# A minibinder against a Paenibacillus N-acetyltransferase

The surface this binder covers on its target, an N-acetyltransferase from Paenibacillus, is made of a helix, the strands beside it and a short stretch of loop. All structures and effects on binding described here are computational predictions, not laboratory measurements.

Target sequence: MYVCRPATRDDFPIVAAFPQSEDELFFMFPSADYPLRAEQLEANARDRLFPTVVTDDAGAVAGYANIYGYTEGSHCSLGNVIVSPDHRGRGAARFLIETMIAKARDELRVPRLVLTCHHPNTRGMLFYDKLGFKPFGLKKITNRRGDVIVGILFEMHLHERI

Starting binder, 67 residues: MRAIRADPVLTARLASGRVFELVPDESDPDELLVAEDGRYRPFADLSPADKREVLDEILDRARAAAR

Backbone model:
């Protein structure tokens, strides 16, 4: 059983430990330095909407996400998605992203939620596909080593629930 | 003038037998070029049908890799 709540300051040190490699950090937070420090994540969260954690039955933090790029009446973007290594493949990510979809639809009232998934992140692409996101574009991304990576742009069209 | 080519970042081999190669555009920081039969053009300039085929092949490759 998972529950979502707003992220608090004490959550950021926990979430900062979730990326297990430079690649995982890049997929989650491309501009951050590896290893991720709580201060980097907290500073980033100040400029984001709905910094949100998902917790398990015991209250353990299992995942984190936020929203950015809000354009009234148009769209917003899902950002900084990461799940604890201990909770991967157990429904935490689905519960978290379904919560973020509802925030975009019901609180921000945008018709469209967008995200970027890097092409080497095959598990991420399949996850978003299963949730009903559809790819609609590509962009060039350069990682910290100077490698060119394809960013796959995904979208979900949102229906208002009244 | 286009003698220097970057290696493709990704190759999409469509069911039709067509092959698209995605390469970086050195002149545009946000643009990827699509190469087909030695001809280059921005991904944005592909027809909607061709864009969909490329994107679908990228997802199909991800599905195959997950096995």
């Amino acid at each position: 059983m998972y529950v979502c709540r707003p992220a608090t300051r004490d959550d950021f040190p926990i979430v900062a430990a979730f990326p297990q490699s430079e690649d995982e950090l890049f997929f989650m937070f491309p501009s951050a330095d590896y290893p991720l420090r709580a201060e980097q994540l907290e500073a980033n969260a100040r400029d984001r909407l709905f910094p949100t954690v998902v917790t398990d039955d015991a209250g353990a933090v299992a995942g984190y996400a936020n929203i950015y790029g809000y354009t009234e009446g148009s769209h917003c973007s899902l950002g900084n998605v990461i799940v604890s290594p201990d909770h991967r493949g157990r429904g935490a990510a689905r519960f978290l992203i379904e919560t973020m979809i509802a925030k975009a639809r019901d609180e921000l009232r945008v018709p469209r939620l967008v995200l970027t998934c890097h092409h080497p992140n095959t598990r991420g692409m399949l996850f978003y596909d299963k949730l009903g996101f559809k790819p609609f574009g590509l962009k060039k991304i350069t990682n910290r080593r100077g490698d060119v990576i394809v960013g796959i742009l995904f979208e979900m069209h949102l229906h208002e629930r009244i | 003038m286009r003698a220097i080519r970057a290696d493709p970042v990704l190759t999409a081999r469509l069911a039709s037998g067509r092959v698209f190669e995605l390469v970086p555009d050195e002149s545009d920081p946000d643009e990827l070029l699509v190469a087909e039969d030695g001809r280059y053009r921005p991904f944005a300039d592909l027809s909607p049908a061709d864009k969909r085929e490329v994107l679908d092949e990228i997802l199909d490759r991800a599905r195959a890799a997950a096995r």

The binder's helix lies across Thr122, Met125, Leu126 and Asp129 on the target's helix and reaches Pro135, Leu138 and Phe154 on its strands. The binder's own strands meet the target's His119, Leu138, Val148 and Val150, while a binder loop hydrogen-bonds to Lys140. Throughout, residues numbered above 100 belong to the target, and all others to the binder.

## Mutant 1

With methionine in place of Leu55, predicted affinity for the target is maintained. On the binder's helix, leucine rests against the target's Pro135, Phe136 and Leu138. Methionine keeps these and adds Gly137, though the binder's Leu22 and Phe43 each lose a contact. One flexible hydrophobic side chain seems to stand in for another, and the starting design remains the current lead.

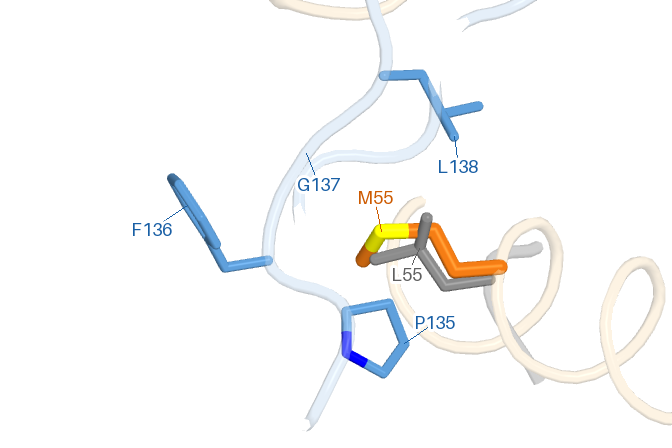
Methionine in place of Leu55 beside Pro135, Phe136, Gly137 and Leu138, with the old side chain gray, the new one orange and the target's residues blue. These views use one predicted model apiece and draw its polar contacts as dashes; the text follows the consensus of the predictions, so the two can differ.

## Mutant 2

Checked in silico, proline in place of Leu32, phenylalanine in place of Ile58 and leucine in place of Ala62 look like a major downgrade. No reliable bound arrangement emerges. The original residues touch the target's Lys140, Leu138 and Thr122, respectively, among others. Proline may disrupt the binder's third strand, or the larger residues may crowd its helix against the target; the causes cannot be separated.

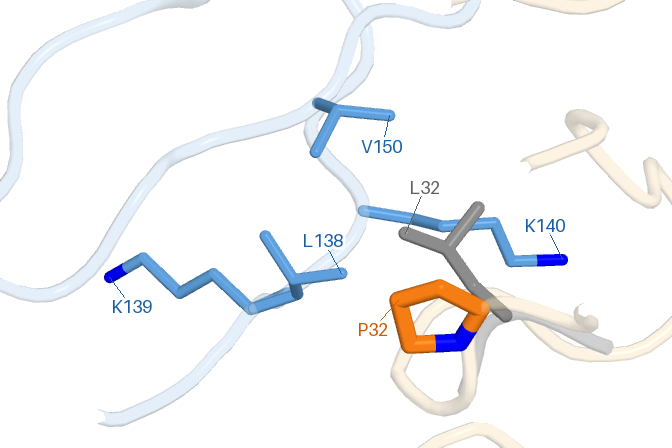
Proline in place of Leu32, with the target's Leu138, Lys139, Lys140 and Val150.

## Mutant 3

What lysine in place of Leu22 does is reduce predicted binding. Leucine, on the binder's second strand, leans on the target's Leu138, whereas lysine finds no consistent partner. The binder's Val9, Pro24 and Ile58 lose contacts too. A charged side chain is probably a poor match for this greasy spot.

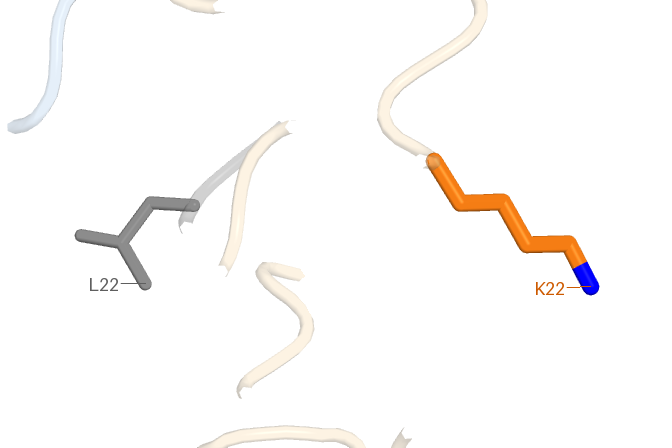
Lysine in place of Leu22, with the old binder laid onto the new pose and no target residue near enough to draw.

## Mutant 4

With leucine in place of Asp30, valine in place of Leu55 and methionine in place of Ile58, computed affinity decreases. Loop position 30 only grazes the target either way. On the helix, the shorter Val55 keeps Pro135 but no longer reaches Phe136 or Leu138, and Met58 gives up Met125. Thinner packing is a plausible cause, though no one mutation can be blamed.

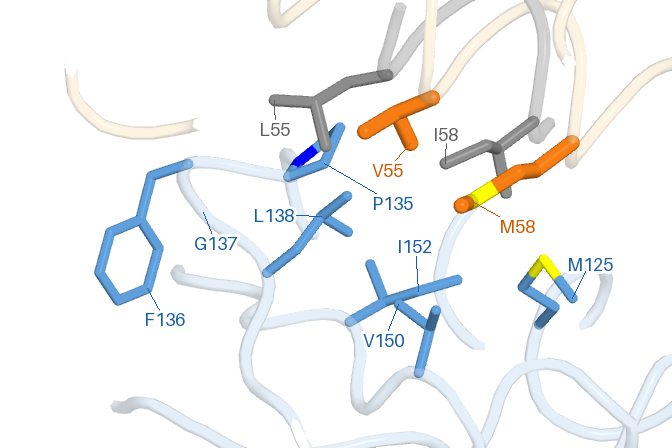
Valine in place of Leu55 and methionine in place of Ile58, near the target's Met125, Pro135, Phe136 and Leu138.

## Mutant 5

Isoleucine in place of Arg63 looks like an upgrade in the modelling. Arginine touches the target's Leu126 and forms a salt bridge with Asp129; isoleucine gives up the bridge but packs against both residues. The contacts along the helix shift, with Ala66 reaching Thr122 and Arg123 while a few others lapse. An exposed salt bridge is often worth little, and compact hydrophobic packing seems to serve better here. This becomes the current lead.

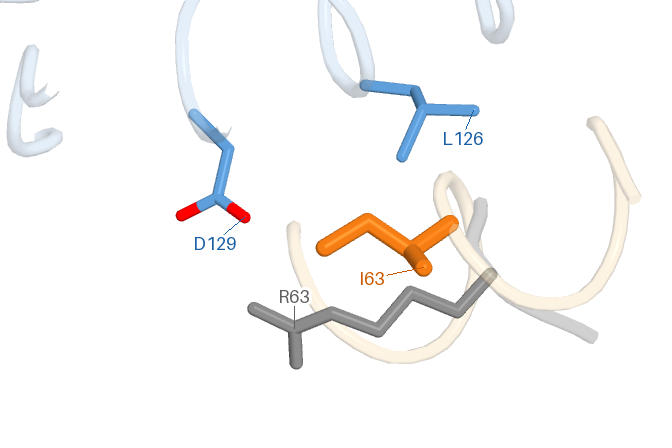
Isoleucine in place of Arg63, with the target's Leu126 and Asp129.

## Mutant 6

Together, lysine in place of Leu10, glycine in place of Asp30 and glutamine in place of Arg52 reduce predicted binding. On the first strand, Lys10 retains the target's His119 but loses Val150. Gln52 preserves arginine's hydrogen bond to the Pro135 backbone. Gly30 remains peripheral, although nearby Asp28 loses its backbone hydrogen bond to Lys140. Either loss could contribute.

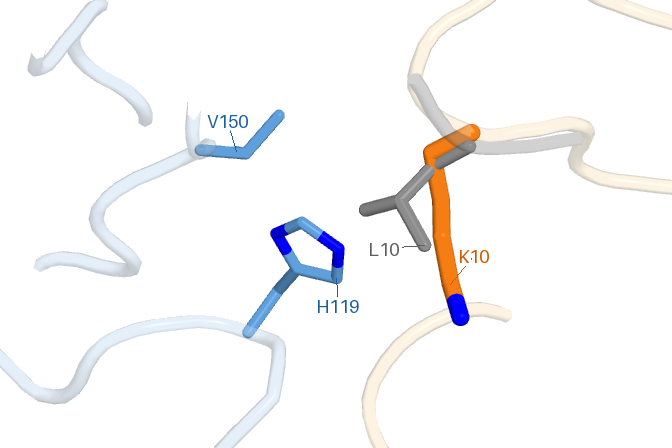
Lysine in place of Leu10, with the target's His119 and Val150.

## Mutant 7

With histidine in place of Leu55, predicted affinity falls sharply. Histidine still meets the target's Pro135, Gly137 and Leu138 but loses Phe136, and farther along the helix Leu59, Ile63 and Ala66 each shed a contact. Since methionine is tolerated here, the likely problem is a rigid, polar ring at a site suited to a pliable hydrophobic chain.

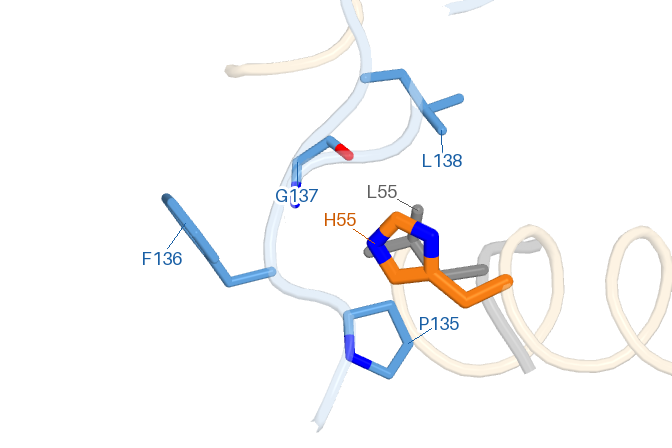
Histidine in place of Leu55, with the target's Pro135, Phe136, Gly137 and Leu138.

## Mutant 8

Methionine in place of Pro24, aspartate in place of Pro29 and asparagine in place of Ala66 amount to a computed downgrade. Yet Met24 adds the target's Lys140 to its Val148 contact, Asp29 makes a salt bridge and a backbone hydrogen bond with Lys140, and Asn66 hydrogen-bonds to Thr122. Meanwhile Val9 loses Val148 and Leu10 loses Val150. The new polar bonds apparently fail to repay that lost packing, or the flexibility introduced by removing two prolines.

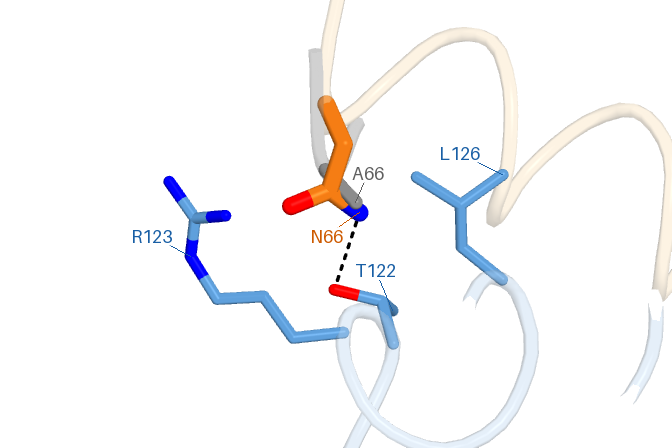
Asparagine in place of Ala66, with the target's Thr122, Arg123 and Leu126.

## Mutant 9

What isoleucine in place of Leu22 does is boost predicted binding. Both side chains lie against the target's Leu138, so the contacts do not explain the gain. Isoleucine branches at its beta carbon, a shape that favors strands, and may steady the binder's second strand while keeping the site hydrophobic. This mutant becomes the current lead.

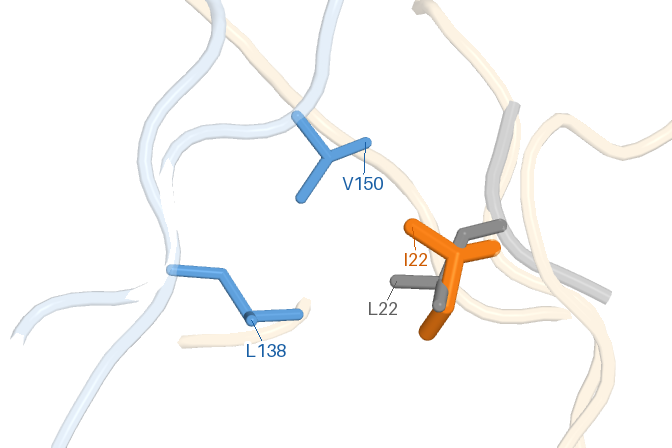
Isoleucine in place of Leu22, with the target's Leu138 and Val150.

## Mutant 10

With isoleucine in place of Asp28, threonine in place of Leu59 and leucine in place of Ala66, modelled affinity decreases. Position 28 loses its backbone hydrogen bond to the target's Lys140. Thr59 trades Asp129 for Met125 and Ile152, neighboring Ile58 slips off Leu138, and Leu66 keeps alanine's partners. The lost bond may matter, as may placing a polar, poor helix former among hydrophobic residues.

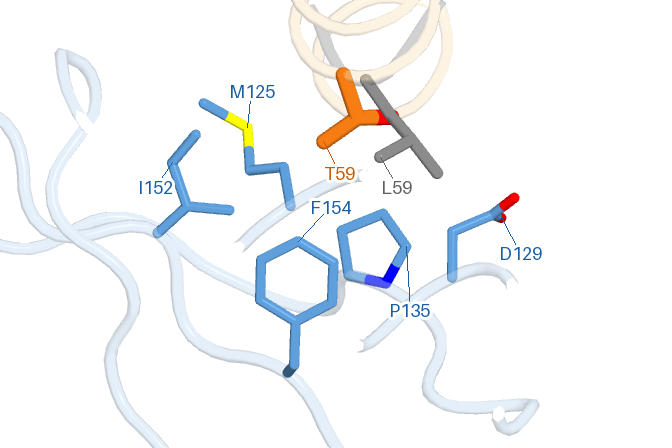
Threonine in place of Leu59, with the target's Met125, Asp129, Pro135, Ile152 and Phe154.

## Mutant 11

In silico, alanine in place of Leu32, serine in place of Phe43 and serine in place of Ile58 look like a severe downgrade. The binder has no convincing placement on the target. The three original residues converge on the target's Leu138 from a strand, a loop and the helix. Shrinking them all probably strips away that hydrophobic cover and may weaken the binder's own core.

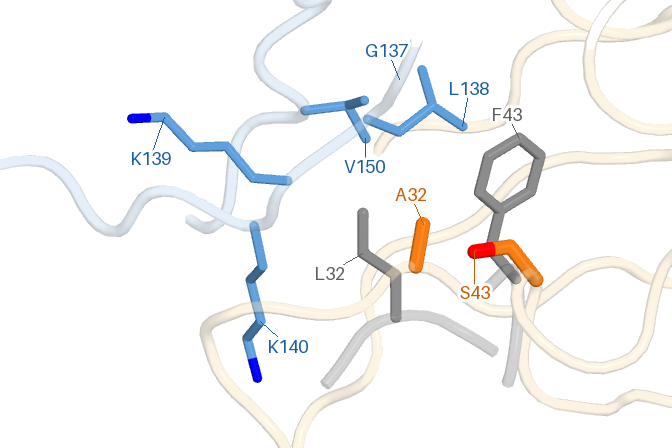
Alanine in place of Leu32 and serine in place of Phe43, near the target's Gly137, Leu138, Lys140 and Val150.

## Mutant 12

Tyrosine in place of Val9, threonine in place of Ala62 and glutamine in place of Ile63 greatly reduce predicted binding. Tyr9 keeps the target's Val148 but loses His119 and Val150. Thr62 exchanges Met125 for Pro120, and Gln63 leaves Leu126 and Asp129 for Thr122. Both the strand and the helix appear displaced, with no way to apportion the damage.

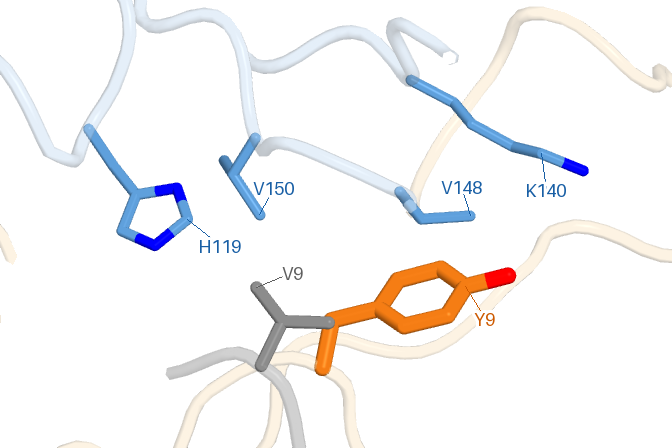
Tyrosine in place of Val9, with the target's His119, Lys140, Val148 and Val150.

## Mutant 13

With valine in place of Ile22, predicted affinity holds steady. Valine still reaches the target's Leu138 despite being a carbon smaller. That fits the idea that this strand position benefits from a hydrophobic, beta-branched residue, with exact size less important. The current lead keeps isoleucine.

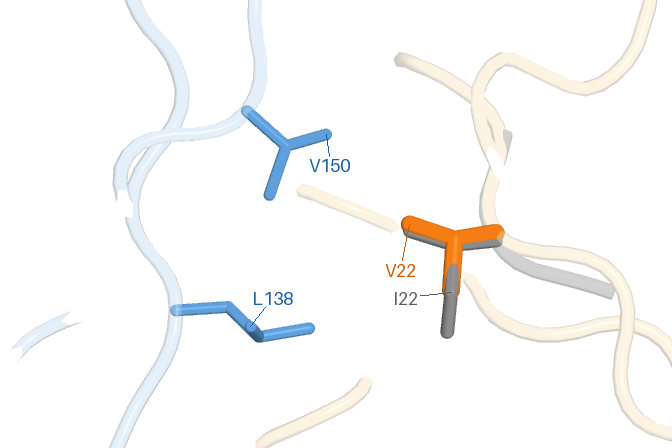
Valine in place of Ile22, with the target's Leu138 and Val150.

## Mutant 14

Histidine in place of Leu10, proline in place of Ala62 and arginine in place of Ala66 come out as a large computed downgrade. No trustworthy complex forms. In the current lead, Leu10 covers the target's His119 and Val150, and both alanines sit against its helix at Thr122. Proline could well break the binder's helix, but the other two mutations may also contribute.

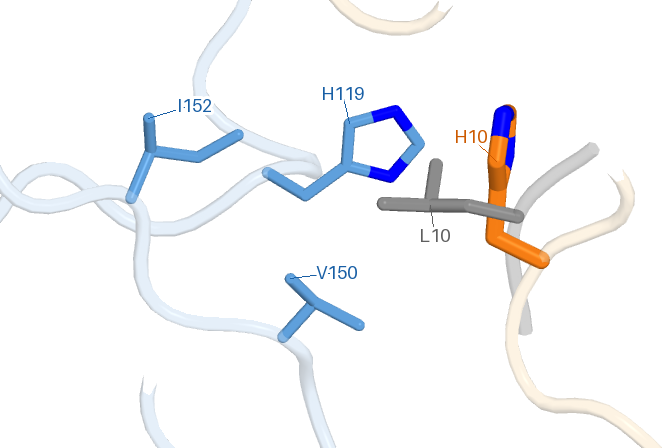
Histidine in place of Leu10, with the target's His119, Val150 and Ile152.

## Mutant 15

What methionine in place of Pro24 does, this time alone, is weaken predicted binding. Either residue touches the target's Lys140 and Val148, but with methionine the binder's Asp28 loses its backbone hydrogen bond to Lys140. Proline's rigid ring may help set the course of the loop that follows the second strand.

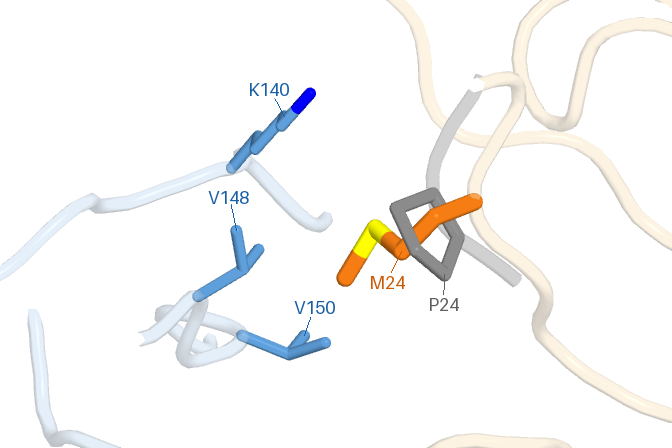
Methionine in place of Pro24, with the target's Lys140, Val148 and Val150.

## Mutant 16

With phenylalanine in place of Ile63, expected affinity decreases. The ring meets the same target residues, Leu126 and Asp129, while the binder's Leu59 loses touch with Asp129. Hydrophobicity alone is evidently not enough: isoleucine outperforms both long arginine and bulky phenylalanine, perhaps because it lets the two helices settle together.

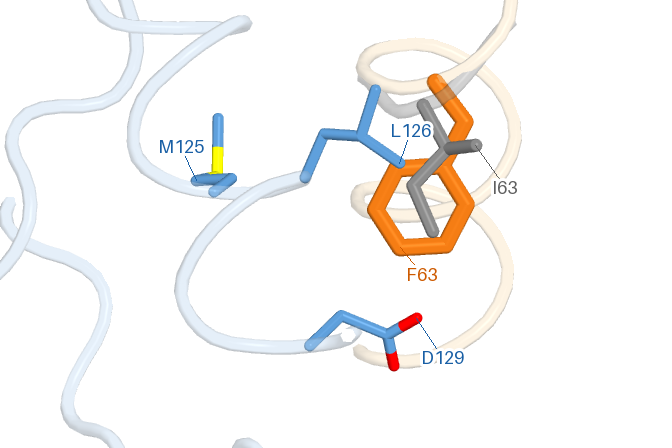
Phenylalanine in place of Ile63, with the target's Met125, Leu126 and Asp129.

## Mutant 17

Checked in silico, isoleucine in place of Val9, arginine in place of Glu31 and valine in place of Leu32 look like an upgrade. Ile9 keeps the target's Val150 and exchanges His119 and Val148 for Ile149. Val32 retains Leu138 and Lys140 but releases Lys139 and Val150, while Arg31, like glutamate, only brushes Lys140. Asp30 gains a backbone-to-backbone hydrogen bond with Lys140, suggesting a better-seated loop. The credit belongs to the set, and all three pass into the current lead.

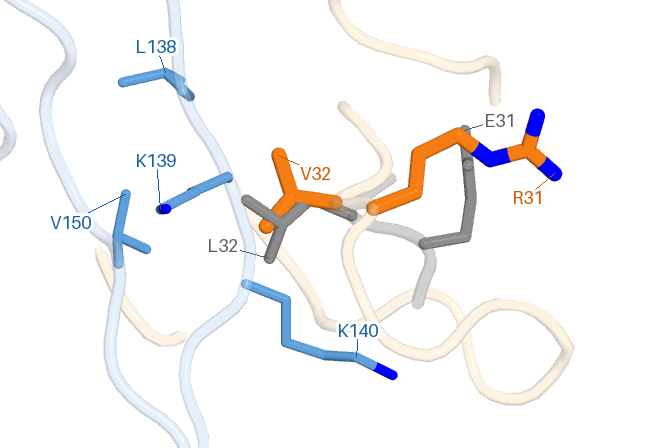
Valine in place of Leu32 and arginine in place of Glu31, with the target's Leu138, Lys139, Lys140 and Val150.

## Mutant 18

What glutamate in place of Leu10 does is cut predicted binding drastically. Like lysine earlier, it keeps the target's His119 and loses Val150, and here the mutation stands alone. A carboxylate probably cannot replace leucine against that hydrophobic surface. The binder's Arg67 also ends up near the target's Lys130, a potentially repulsive pairing.

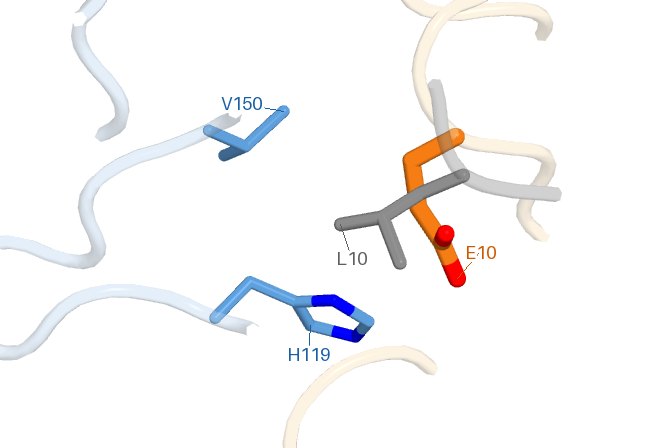
Glutamate in place of Leu10, with the target's His119 and Val150.

## Mutant 19

With tyrosine in place of Asp30, predicted affinity is essentially unchanged. The hydrogen bond to the target's Lys140 runs between backbones and survives the swap, which probably explains why such different side chains fare alike. The current lead keeps aspartate.

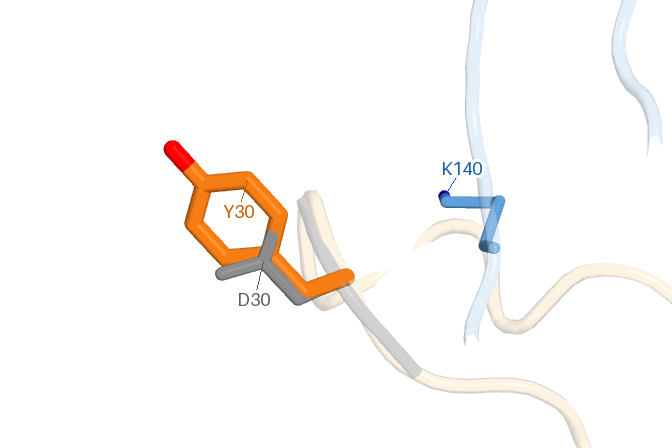
Tyrosine in place of Asp30, with the target's Lys140.

## What this target wants from a binder

The best design overall is mutant 17, which carries Ile9, Ile22, Arg31, Val32 and Ile63. It is predicted to bind far better than the starting design, with a confidently modelled interface.

Final binder: MRAIRADPILTARLASGRVFEIVPDESDPDRVLVAEDGRYRPFADLSPADKREVLDEILDRAIAAAR

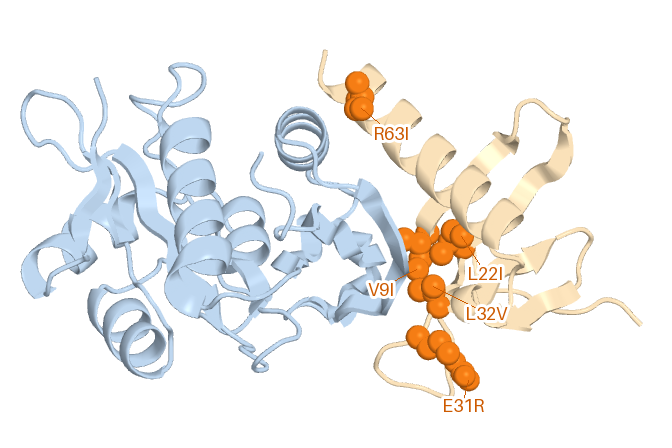
The whole final complex, with the target pale blue, the binder pale orange and the side chains that differ from the start as orange spheres.

The predictions favor moderately sized hydrophobic side chains over the target's strands. Val150 is covered by the binder's Ile9 and Leu10, and Leu138 by Ile22, Val32, Phe43, Leu55 and Ile58. Single mutations support leucine at position 10, isoleucine or valine at 22, and leucine or methionine at 55. The choices at 9, 31 and 32 are supported only as a group.

Against the target's helix, they favor a compact isoleucine at 63, facing Leu126 and Asp129, over arginine or phenylalanine. Leu59, Ala62 and Ala66 complete that face, though they are changed only in combinations. At the target's Lys140, the favored arrangement uses backbone hydrogen bonds from the binder's Asp25, Asp28 and Asp30, with proline kept at 24 and some freedom of side chain at 30.

The predictions argue against glutamate at 10, lysine at 22 and histidine at 55, all polar groups on hydrophobic sites. Less certainly, they discourage new prolines in the contacting strands or helix, and shrinking several residues around Leu138 at once. Extra salt bridges and hydrogen bonds appear to be a poor trade when they come at the expense of packing.